# Substitutions in an antibody against VPS28-1

The target is vacuolar protein sorting-associated protein 28 homolog 1 (VPS28-1) from Arabidopsis thaliana. Its site is mostly helical, with hydrophobic and aromatic side chains alongside charged ones.

Target sequence: MEVKLWNDKREREMYENFAELYAIIKATEKLEKAYIRDLISPSEYETECQKLIVHFKTLSASLKDMVPNIERFAETYKMDCSAAVYRLVTSGVPATVEHRAAASASTSSSASVVAECVQNFITSMDSLKLNMVAVDQVYPLLSDLSASLNKLSILPPDFEGKIKMKEWLLRLSKMGASDELTEQQARQLHFDLESSYNSFMAALPNAGN

Starting antibody Fv: VH: QVQLVQSGAEVKKPGASVKVSCKASGYTFTTYGINWVRQAPGQGLEWMGWISASEGYTDYAQKVQGRVTMTADTSTSTAYMDLRSLRSDDTAVYYCARDRGWLPYYGMDVWGQGTTVTVSS VL: DIVMTQTPLSLSVTPGQPASISCKSSQSLLHSDGKTYLYWYLQKPGQPPQLLIYEVSNRFSGVPDRFSGSGSGTDFTLKISRVEAEDVGIYYCMQSIKLPLTFGQGTKVEIK

The predicted pose of the binder on its target:
Amino acid sequence: MEVKLWNDKREREMYENFAELYAIIKATEKLEKAYIRDLISPSEYETECQKLIVHFKTLSASLKDMVPNIERFAETYKMDCSAAVYRLVTSGVPATVEHRAAASASTSSSASVVAECVQNFITSMDSLKLNMVAVDQVYPLLSDLSASLNKLSILPPDFEGKIKMKEWLLRLSKMGASDELTEQQARQLHFDLESSYNSFMAALPNAGN
Amino acid sequence: QVQLVQSGAEVKKPGASVKVSCKASGYTFTTYGINWVRQAPGQGLEWMGWISASEGYTDYAQKVQGRVTMTADTSTSTAYMDLRSLRSDDTAVYYCARDRGWLPYYGMDVWGQGTTVTVSS
Amino acid sequence: DIVMTQTPLSLSVTPGQPASISCKSSQSLLHSDGKTYLYWYLQKPGQPPQLLIYEVSNRFSGVPDRFSGSGSGTDFTLKISRVEAEDVGIYYCMQSIKLPLTFGQGTKVEIK
Repeated sequence: MEVKLWNDKREREMYENFAELYAIIKATEKLEKAYIRDLISPSEYETECQKLIVHFKTLSASLKDMVPNIERFAETYKMDCSAAVYRLVTSGVPATVEHRAAASASTSSSASVVAECVQNFITSMDSLKLNMVAVDQVYPLLSDLSASLNKLSILPPDFEGKIKMKEWLLRLSKMGASDELTEQQARQLHFDLESSYNSFMAALPNAGN
Repeated sequence: QVQLVQSGAEVKKPGASVKVSCKASGYTFTTYGINWVRQAPGQGLEWMGWISASEGYTDYAQKVQGRVTMTADTSTSTAYMDLRSLRSDDTAVYYCARDRGWLPYYGMDVWGQGTTVTVSS
Repeated sequence: DIVMTQTPLSLSVTPGQPASISCKSSQSLLHSDGKTYLYWYLQKPGQPPQLLIYEVSNRFSGVPDRFSGSGSGTDFTLKISRVEAEDVGIYYCMQSIKLPLTFGQGTKVEIK
């Protein structure tokens, strides 16, 4: 016997999204505290934190109209999760990545844009590893990446990542939304993302510091 | 058409309880929060509390904390406010009002017609 | 609790003339998200309140353009450029920067 808690599909999705949002914030808070207390290695922390951030970004996008401010969500539910809110909303990258990016940047606004670029690179590469190869799954990721790279003024206009992502976006724009990248195309895109990410990290100022 | 329809007027004696219903229609009930606001005769508006319609989480004004219970029944798209241990100064029109968002911060865009509760000996 | 203070509490206006209502809060209504959580409602005689202005200056759907809101921090103003007979009622400001939600005392607007 099935108990119907919802009147339509959208009601069910919103209820499930609330539960996931609450869980992600709580899990991130516990992970941040474990990292600060040296209860988890930096590499384990970074891997798990990246998973939470990717999930959070997807979920917060679908909730944007109804829950436009995650800080107010956490305050309302008395979650006491300030580290999680900073990580998920303000920083957008694991603490380990943030520290490396901050060492490379000259201002807090530059640090924020660098963090956005790193997140978009990692999200795109991880999504391809999970075999998300449909045009309507890939295009938004590369669009976000391209946009974030264009915000970062220390990168030249001919930076490899800007050129490569624009070429991919053009190619995808000529395909149907449900079309899938071939295995060869997915491997090439993954290689182009990794190459561009390495070039991006090398281009950051104060790399030896 | 989005609307909130409330139960009818009630006359109560001090010490009794009242349960006001608020039936929602024309929108996805669990997407928006529900506030309860009351207005004593000749007075301004007083917020009583809020409920998340989807999972039933609540926040109550301190003045009524301990005497009020707000609930939501998603199967009937109906919110309820149960106010206990009534006093003469609980005499008011009670409104339910939908928030523009999930949380109670974004403005109350749809209001019920109000339910008059009179508490007299 | 954040105290919301409206002035004047009563206003008599000749039709077609402007009206202005002040609302002051005991604390800033600006949140760290960059939004200011200030709202205006109109309660016409015998009716429930209705939303007029959200987030200081945005007119809600169906609200005539003769209504405008302004202000920042703790000081806010609702203006009616040309008062009409249908504008009669009690105007309330409300803050939602912090729970409990709190309203001003109300400003009764009447036609002379």

Numbering runs sequentially along each chain. All structures and binding effects are computed and would need testing by experiment.

## Mutant 1

Heavy-chain S54Y replaces a serine resting against target Y15, and light-chain S96D replaces one whose backbone hydrogen-bonds to target R72. The pair appears detrimental to predicted binding. The mutant cannot be placed reliably on the target, so contacts offer no explanation.

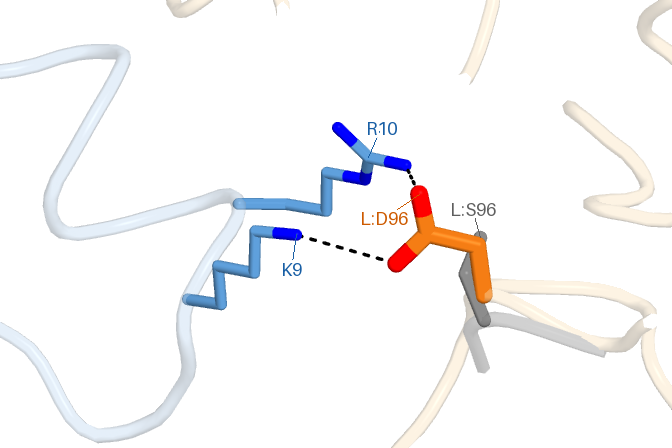
Light-chain S96D near target K9 and R10, with the old binder overlaid on the new pose (old side chain gray, new orange, target blue). These views use one predicted model apiece and draw its polar contacts as dashes; the discussion ignores those that don't recur across predictions.

## Mutant 2

Heavy-chain S54Y comes with light-chain H31Y and L99Y. The serine touches target Y15, the histidine touches target R72, and the leucine has no steady contact. Following these substitutions, the antibody is predicted to bind more weakly. Its placement is too uncertain to implicate any one tyrosine.

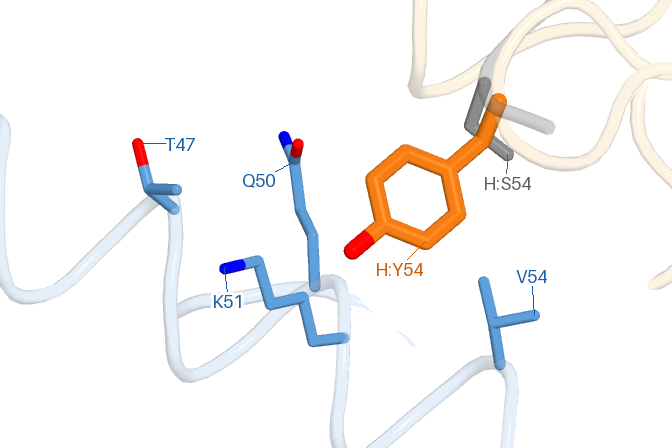
Heavy-chain S54Y near target T47, Q50, K51 and V54, with the old binder overlaid on the new pose.

## Mutant 3

Heavy-chain G33A and S54Y accompany light-chain L101F. Only the serine has a consistent partner, target Y15. The combination is a predicted loss for binding, again without a trustworthy structure to explain it. The starting antibody remains the best design so far.

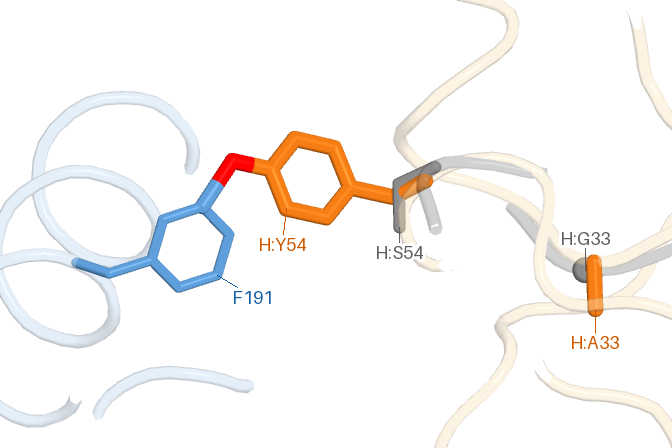
Heavy-chain S54Y and G33A with target F191, the old binder overlaid on the new pose.

## Mutant 4

Heavy-chain S54Y, beside target Y15, is paired with heavy-chain W102F. The tryptophan lies against target M14, F18, M66 and V67 and shares a backbone hydrogen bond with M66. The computed effect on binding is favorable, and both substitutions are carried forward.

Heavy-chain Y54 contacts target M14 and Y15 and hydrogen-bonds to the Y15 backbone, while heavy-chain F102 keeps only target F18 and M66. Heavy-chain T28 and T30 lose their packing against target E11, as does heavy-chain Y32 against target M66. Since S54Y also occurs in the earlier losses, the smaller ring at 102 may be what helps, though it is not tested alone.

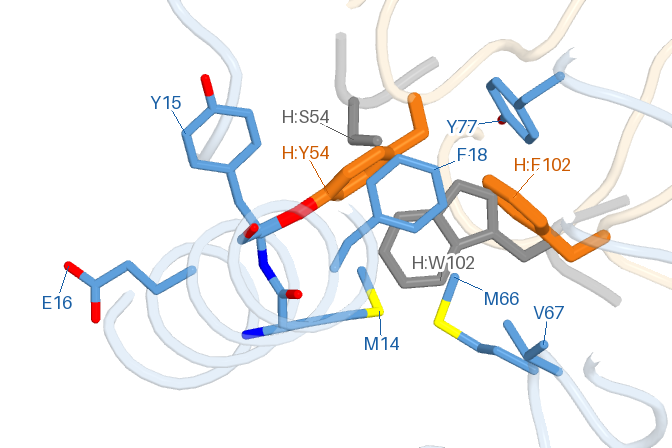
Heavy-chain W102F and S54Y among target M14, Y15, F18, M66 and V67.

## Mutant 5

Heavy-chain D59E lengthens a side chain salt-bridged to target K78, and light-chain H31Q replaces a ring lying against target R72. Following these substitutions, the modelled complex is less stable. Both contacts survive and hydrogen bonds form elsewhere, but heavy-chain L103 loses target R72. Poorer packing there may contribute.

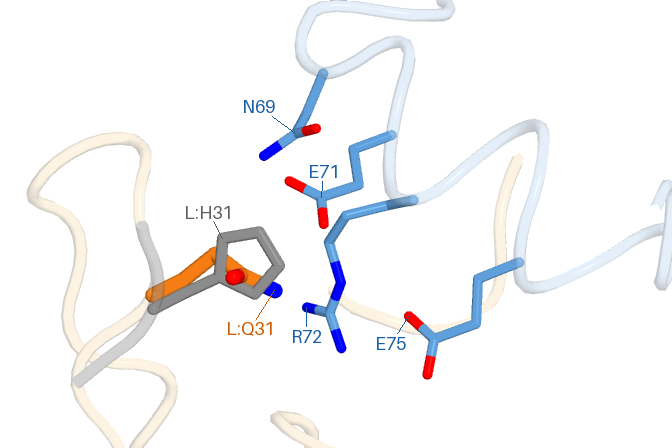
Light-chain H31Q beside target N69, E71, R72 and E75.

## Mutant 6

Heavy-chain T31R and Y54L change two residues touching target M14; the tyrosine also contacts target Y15 and bonds to its backbone. The pair appears beneficial to predicted binding and is kept.

Heavy-chain R31 spans target M14 and M66. Heavy-chain L54 nestles among target W6, M14, Y15 and F18, and its backbone hydrogen-bonds to target K4. Leucine may fit this hydrophobic patch better, and arginine's long stem may suit the methionines, but their contributions cannot be separated.

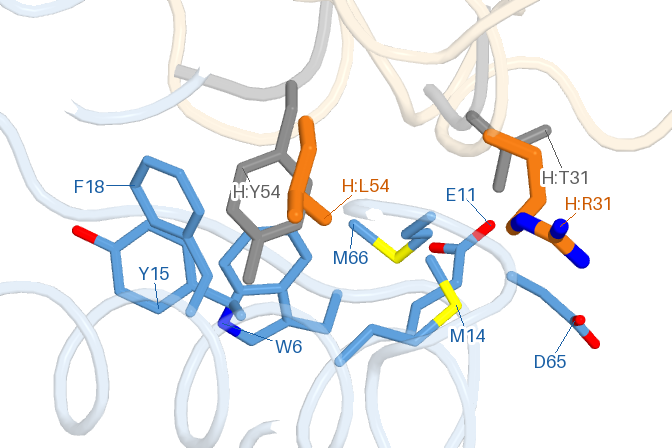
Heavy-chain Y54L and T31R among target W6, M14, Y15, F18 and M66.

## Mutant 7

Heavy-chain E55W replaces a glutamate that touches target Y15, F18 and Y77 and hydrogen-bonds to Y77. Light-chain S32H replaces a serine hydrogen-bonded to target E71. With both, the antibody is expected to bind more weakly.

The histidine keeps the bond to target E71, while the tryptophan lies against target F18, A19 and Y22. Losing the bond to target Y77 plausibly costs more than the new packing returns.

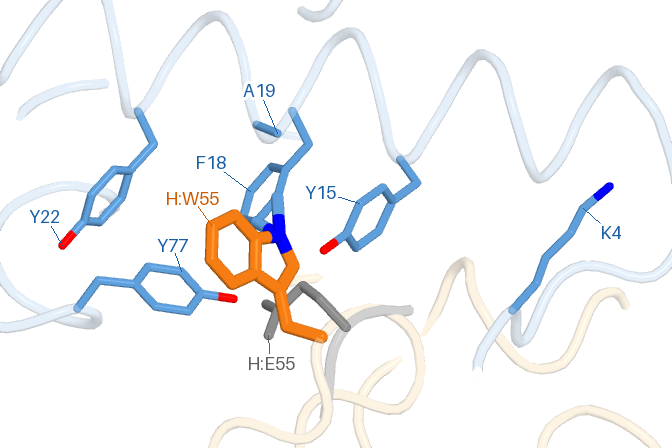
Heavy-chain E55W among target Y15, F18, A19, Y22 and Y77.

## Mutant 8

Heavy-chain G101N adds a side chain where there is no steady contact, and light-chain S32R replaces the serine bonded to target E71. The pair is roughly binding-neutral in the prediction and is not kept.

The asparagine and heavy-chain R31 both hydrogen-bond to the target D65 backbone, and light-chain R32 forms a salt bridge with target E71. Heavy-chain L54 loses target M14, which may offset these additions.

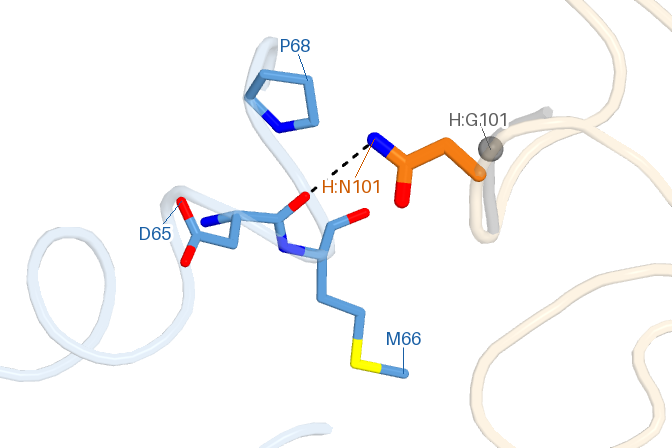
Heavy-chain G101N beside target D65, M66 and P68.

## Mutant 9

Heavy-chain T30K replaces a threonine that grazes target E11 and M14, while heavy-chain V110Y changes a residue with no regular target partner. The predicted effect on binding is slightly favorable, making this the best design so far.

The lysine forms a salt bridge with target E11, and heavy-chain R31 bonds to the target D65 backbone. The tyrosine finds no steady contact, so charge pairing is the likelier, though unproven, explanation.

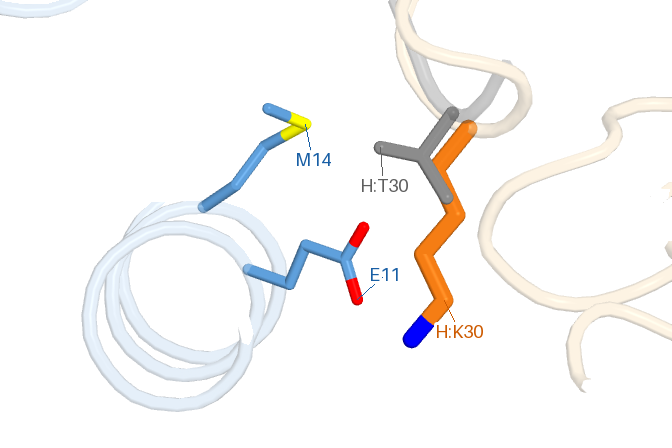
Heavy-chain T30K beside target E11 and M14.

## Mutant 10

Heavy-chain G56K and G101S replace glycines that lack lasting target contacts. Following these substitutions, the complex is predicted to be far less stable.

The serine hydrogen-bonds to the target M66 backbone, and the lysine gains no steady partner. Despite new contacts elsewhere, heavy-chain R31 loses target D65 and M66, and heavy-chain L54 loses target M14. Glycine permits unusual backbone angles, so either substitution might distort its loop.

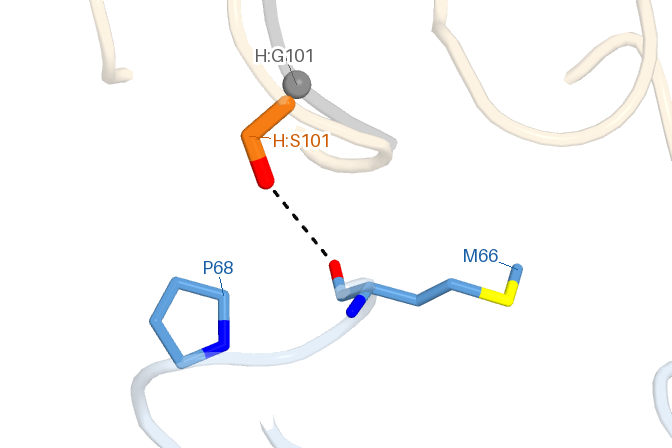
Heavy-chain G101S beside target M66 and P68.

## Mutant 11

Heavy-chain K30R exchanges the lysine salt-bridged to target E11. It appears inconsequential for predicted binding, and lysine stays. Arginine makes the same contacts, suggesting that either positive side chain serves.

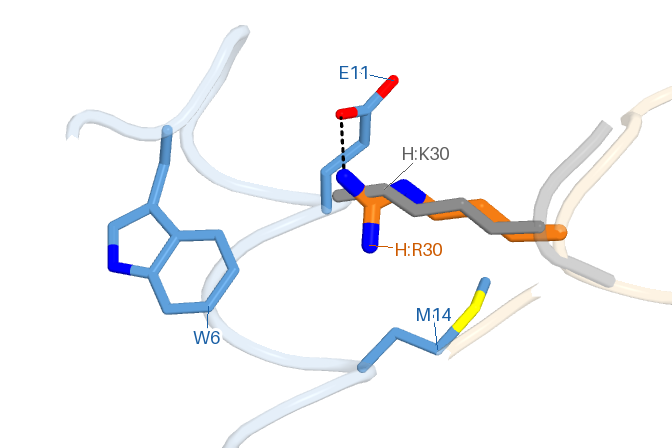
Heavy-chain K30R beside target W6, E11 and M14.

## Mutant 12

Light-chain S32H, now alone, replaces the serine hydrogen-bonded to target E71. The antibody is predicted to bind slightly more weakly.

Histidine keeps that bond and adds packing, but the heavy-chain contacts shift: E55 loses target Y15 and F18, while K30 and L54 gain contacts. The cause is unclear, but so small a penalty suggests that heavy-chain E55W contributes to the loss in mutant 7.

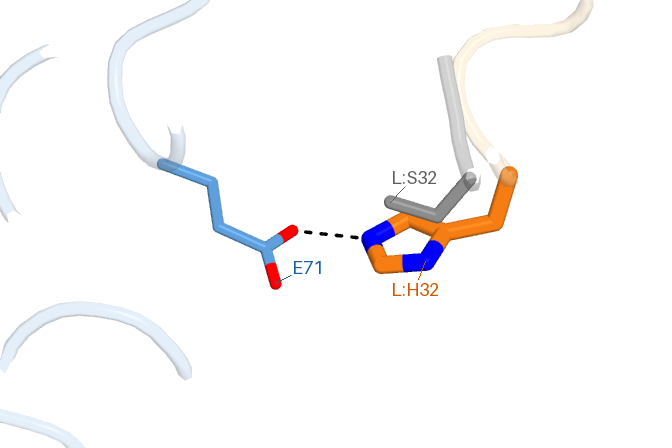
Light-chain S32H beside target E71.

## Mutant 13

Heavy-chain G101N is paired with the heavy-chain reversion Y110V. Neither outgoing residue consistently touches the target. Following these substitutions, the modelled complex is more stable, and both are carried forward.

The asparagine hydrogen-bonds to the target D65 backbone, while heavy-chain F102 and Y106 gain target Y77 and P68, respectively. The valine has no steady contact. Asparagine may help seat the loop, although mutant 8 suggests that any benefit depends on the accompanying residues.

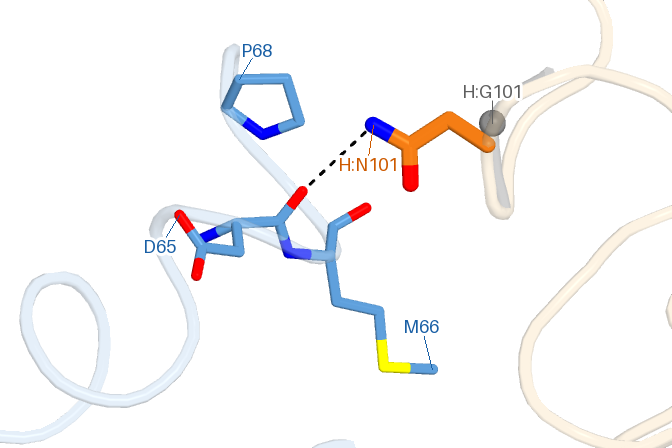
Heavy-chain G101N with target D65, M66 and P68.

## Mutant 14

Heavy-chain N101K replaces the asparagine bonded to the target D65 backbone. It appears strongly detrimental to predicted binding, and no dependable pose emerges. A long, charged side chain may not fit where a short amide does, even beside an acidic target residue.

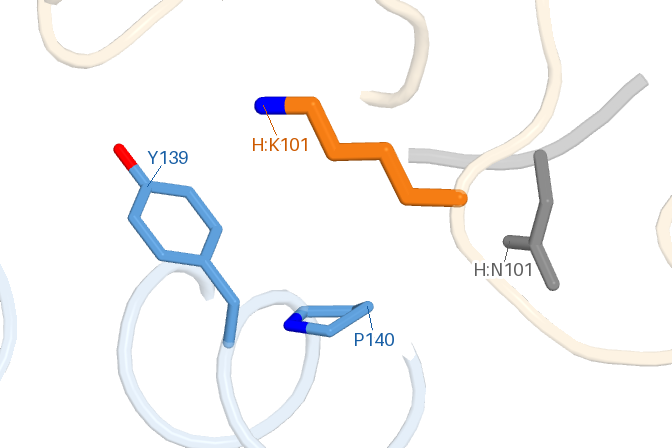
Heavy-chain N101K near target Y139 and P140, with the old binder overlaid on the new pose.

## Mutant 15

Light-chain H31F changes the ring resting on target R72. The antibody is expected to bind about as strongly as before, so histidine stays. Phenylalanine keeps the contact, suggesting that either flat ring suits the arginine.

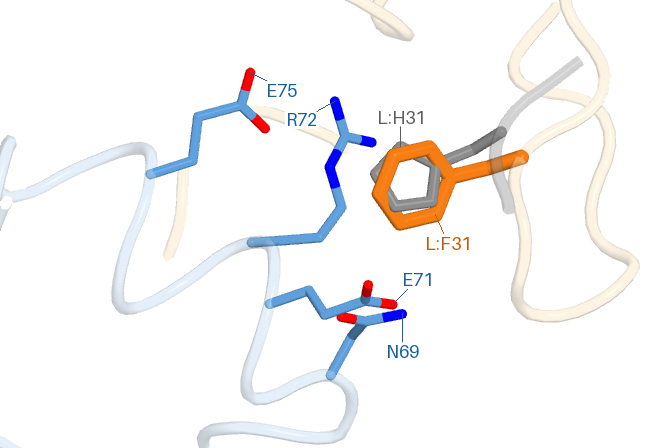
Light-chain H31F beside target N69, E71, R72 and E75.

## Mutant 16

Heavy-chain K30R is tried on the best design so far, where the lysine only brushes target E11 and M14. It is essentially binding-neutral in the model and is not kept. Arginine forms a salt bridge with target E11, perhaps repaying little more than the cost of shedding water.

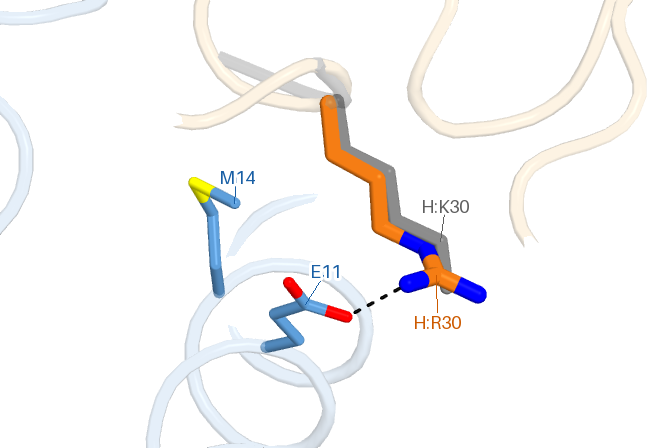
Heavy-chain K30R with target E11 and M14.

## Mutant 17

Heavy-chain T28P replaces a threonine skimming target E11 and M14, and heavy-chain N101G removes the asparagine bonded to target D65. The computed effect on binding is detrimental.

Neither new residue holds a target contact. Heavy-chain R31 loses target D65 and M66 and approaches the like-charged target R10, while heavy-chain F102 loses target Y77. This fits a supporting role for the asparagine, though proline may share the cost.

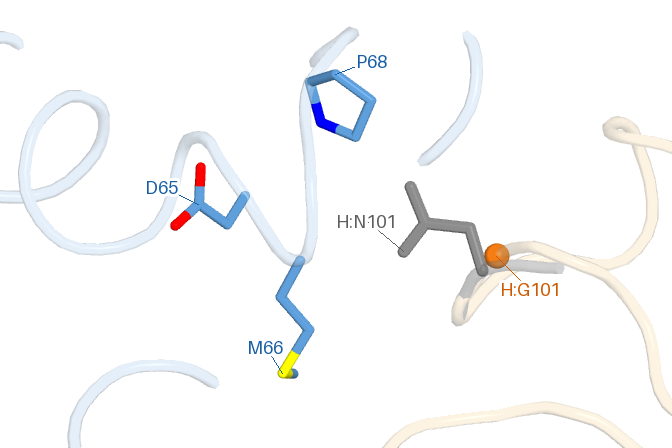
Heavy-chain N101G beside target D65, M66 and P68.

## Mutant 18

Heavy-chain Y32H changes a residue now without a steady contact, while heavy-chain N101G again replaces the partner of target D65. Following the pair, the predicted complex is less stable.

Neither replacement engages the target steadily. Heavy-chain R31, F102 and Y106 lose target D65, Y77 and P68, respectively. The resemblance to mutant 17 points to the missing asparagine, without isolating it.

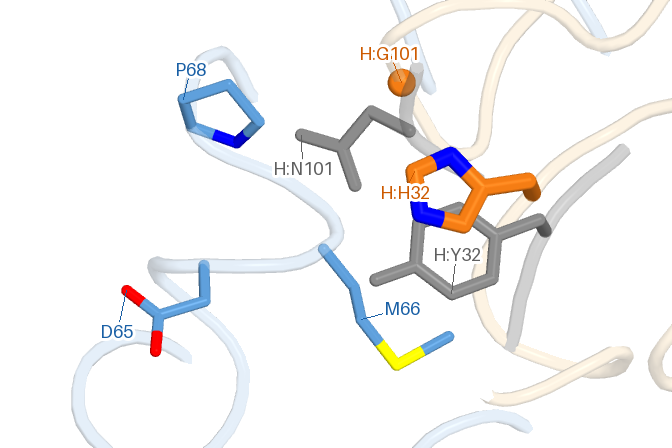
Heavy-chain N101G and Y32H with target D65, M66 and P68.

## The final design and what the predictions favor

Mutant 13 is the best overall and is predicted to bind far better than the start, with a confidently modelled interface. It carries heavy-chain T30K, T31R, S54L, G101N and W102F.

Final sequence: VH: QVQLVQSGAEVKKPGASVKVSCKASGYTFKRYGINWVRQAPGQGLEWMGWISALEGYTDYAQKVQGRVTMTADTSTSTAYMDLRSLRSDDTAVYYCARDRNFLPYYGMDVWGQGTTVTVSS VL: DIVMTQTPLSLSVTPGQPASISCKSSQSLLHSDGKTYLYWYLQKPGQPPQLLIYEVSNRFSGVPDRFSGSGSGTDFTLKISRVEAEDVGIYYCMQSIKLPLTFGQGTKVEIK

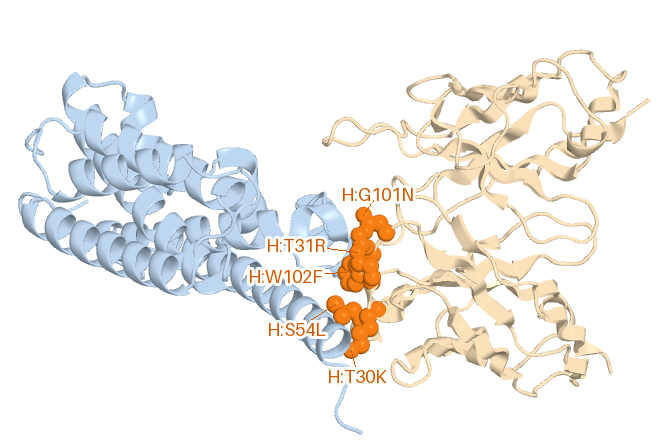
The final complex, with the target pale blue, the binder pale orange and side chains that differ from the start as orange spheres.

The predictions favor moderately sized hydrophobic side chains over target M14, Y15, F18 and M66: heavy-chain L54 and F102, joined by the stem of R31. They also favor hydrogen bonds to the target D65 backbone from heavy-chain R31 and the short, neutral N101. Lysine and arginine serve about equally at heavy-chain 30.

Around target R72, F73, T76 and Y77, the favored design retains nonpolar and aromatic packing from heavy-chain W50, Y57, L103 and Y105. Acidic heavy-chain E55 and D59 pair with target Y77 and K78. Rings at light-chain 31 and 37 and the backbone at light-chain 96 and 97 hold target R72, while small, polar light-chain S32 and D33 meet target E71 and N69.

The predictions argue most clearly against lysine at heavy-chain 101, and mildly against histidine at light-chain 32. Combined substitutions also caution against heavy-chain E55W, N101G, and G56K with G101S, and against heavy-chain D59E with light-chain H31Q. An added hydrogen bond or salt bridge does not by itself ensure better predicted binding, especially when existing packing is lost.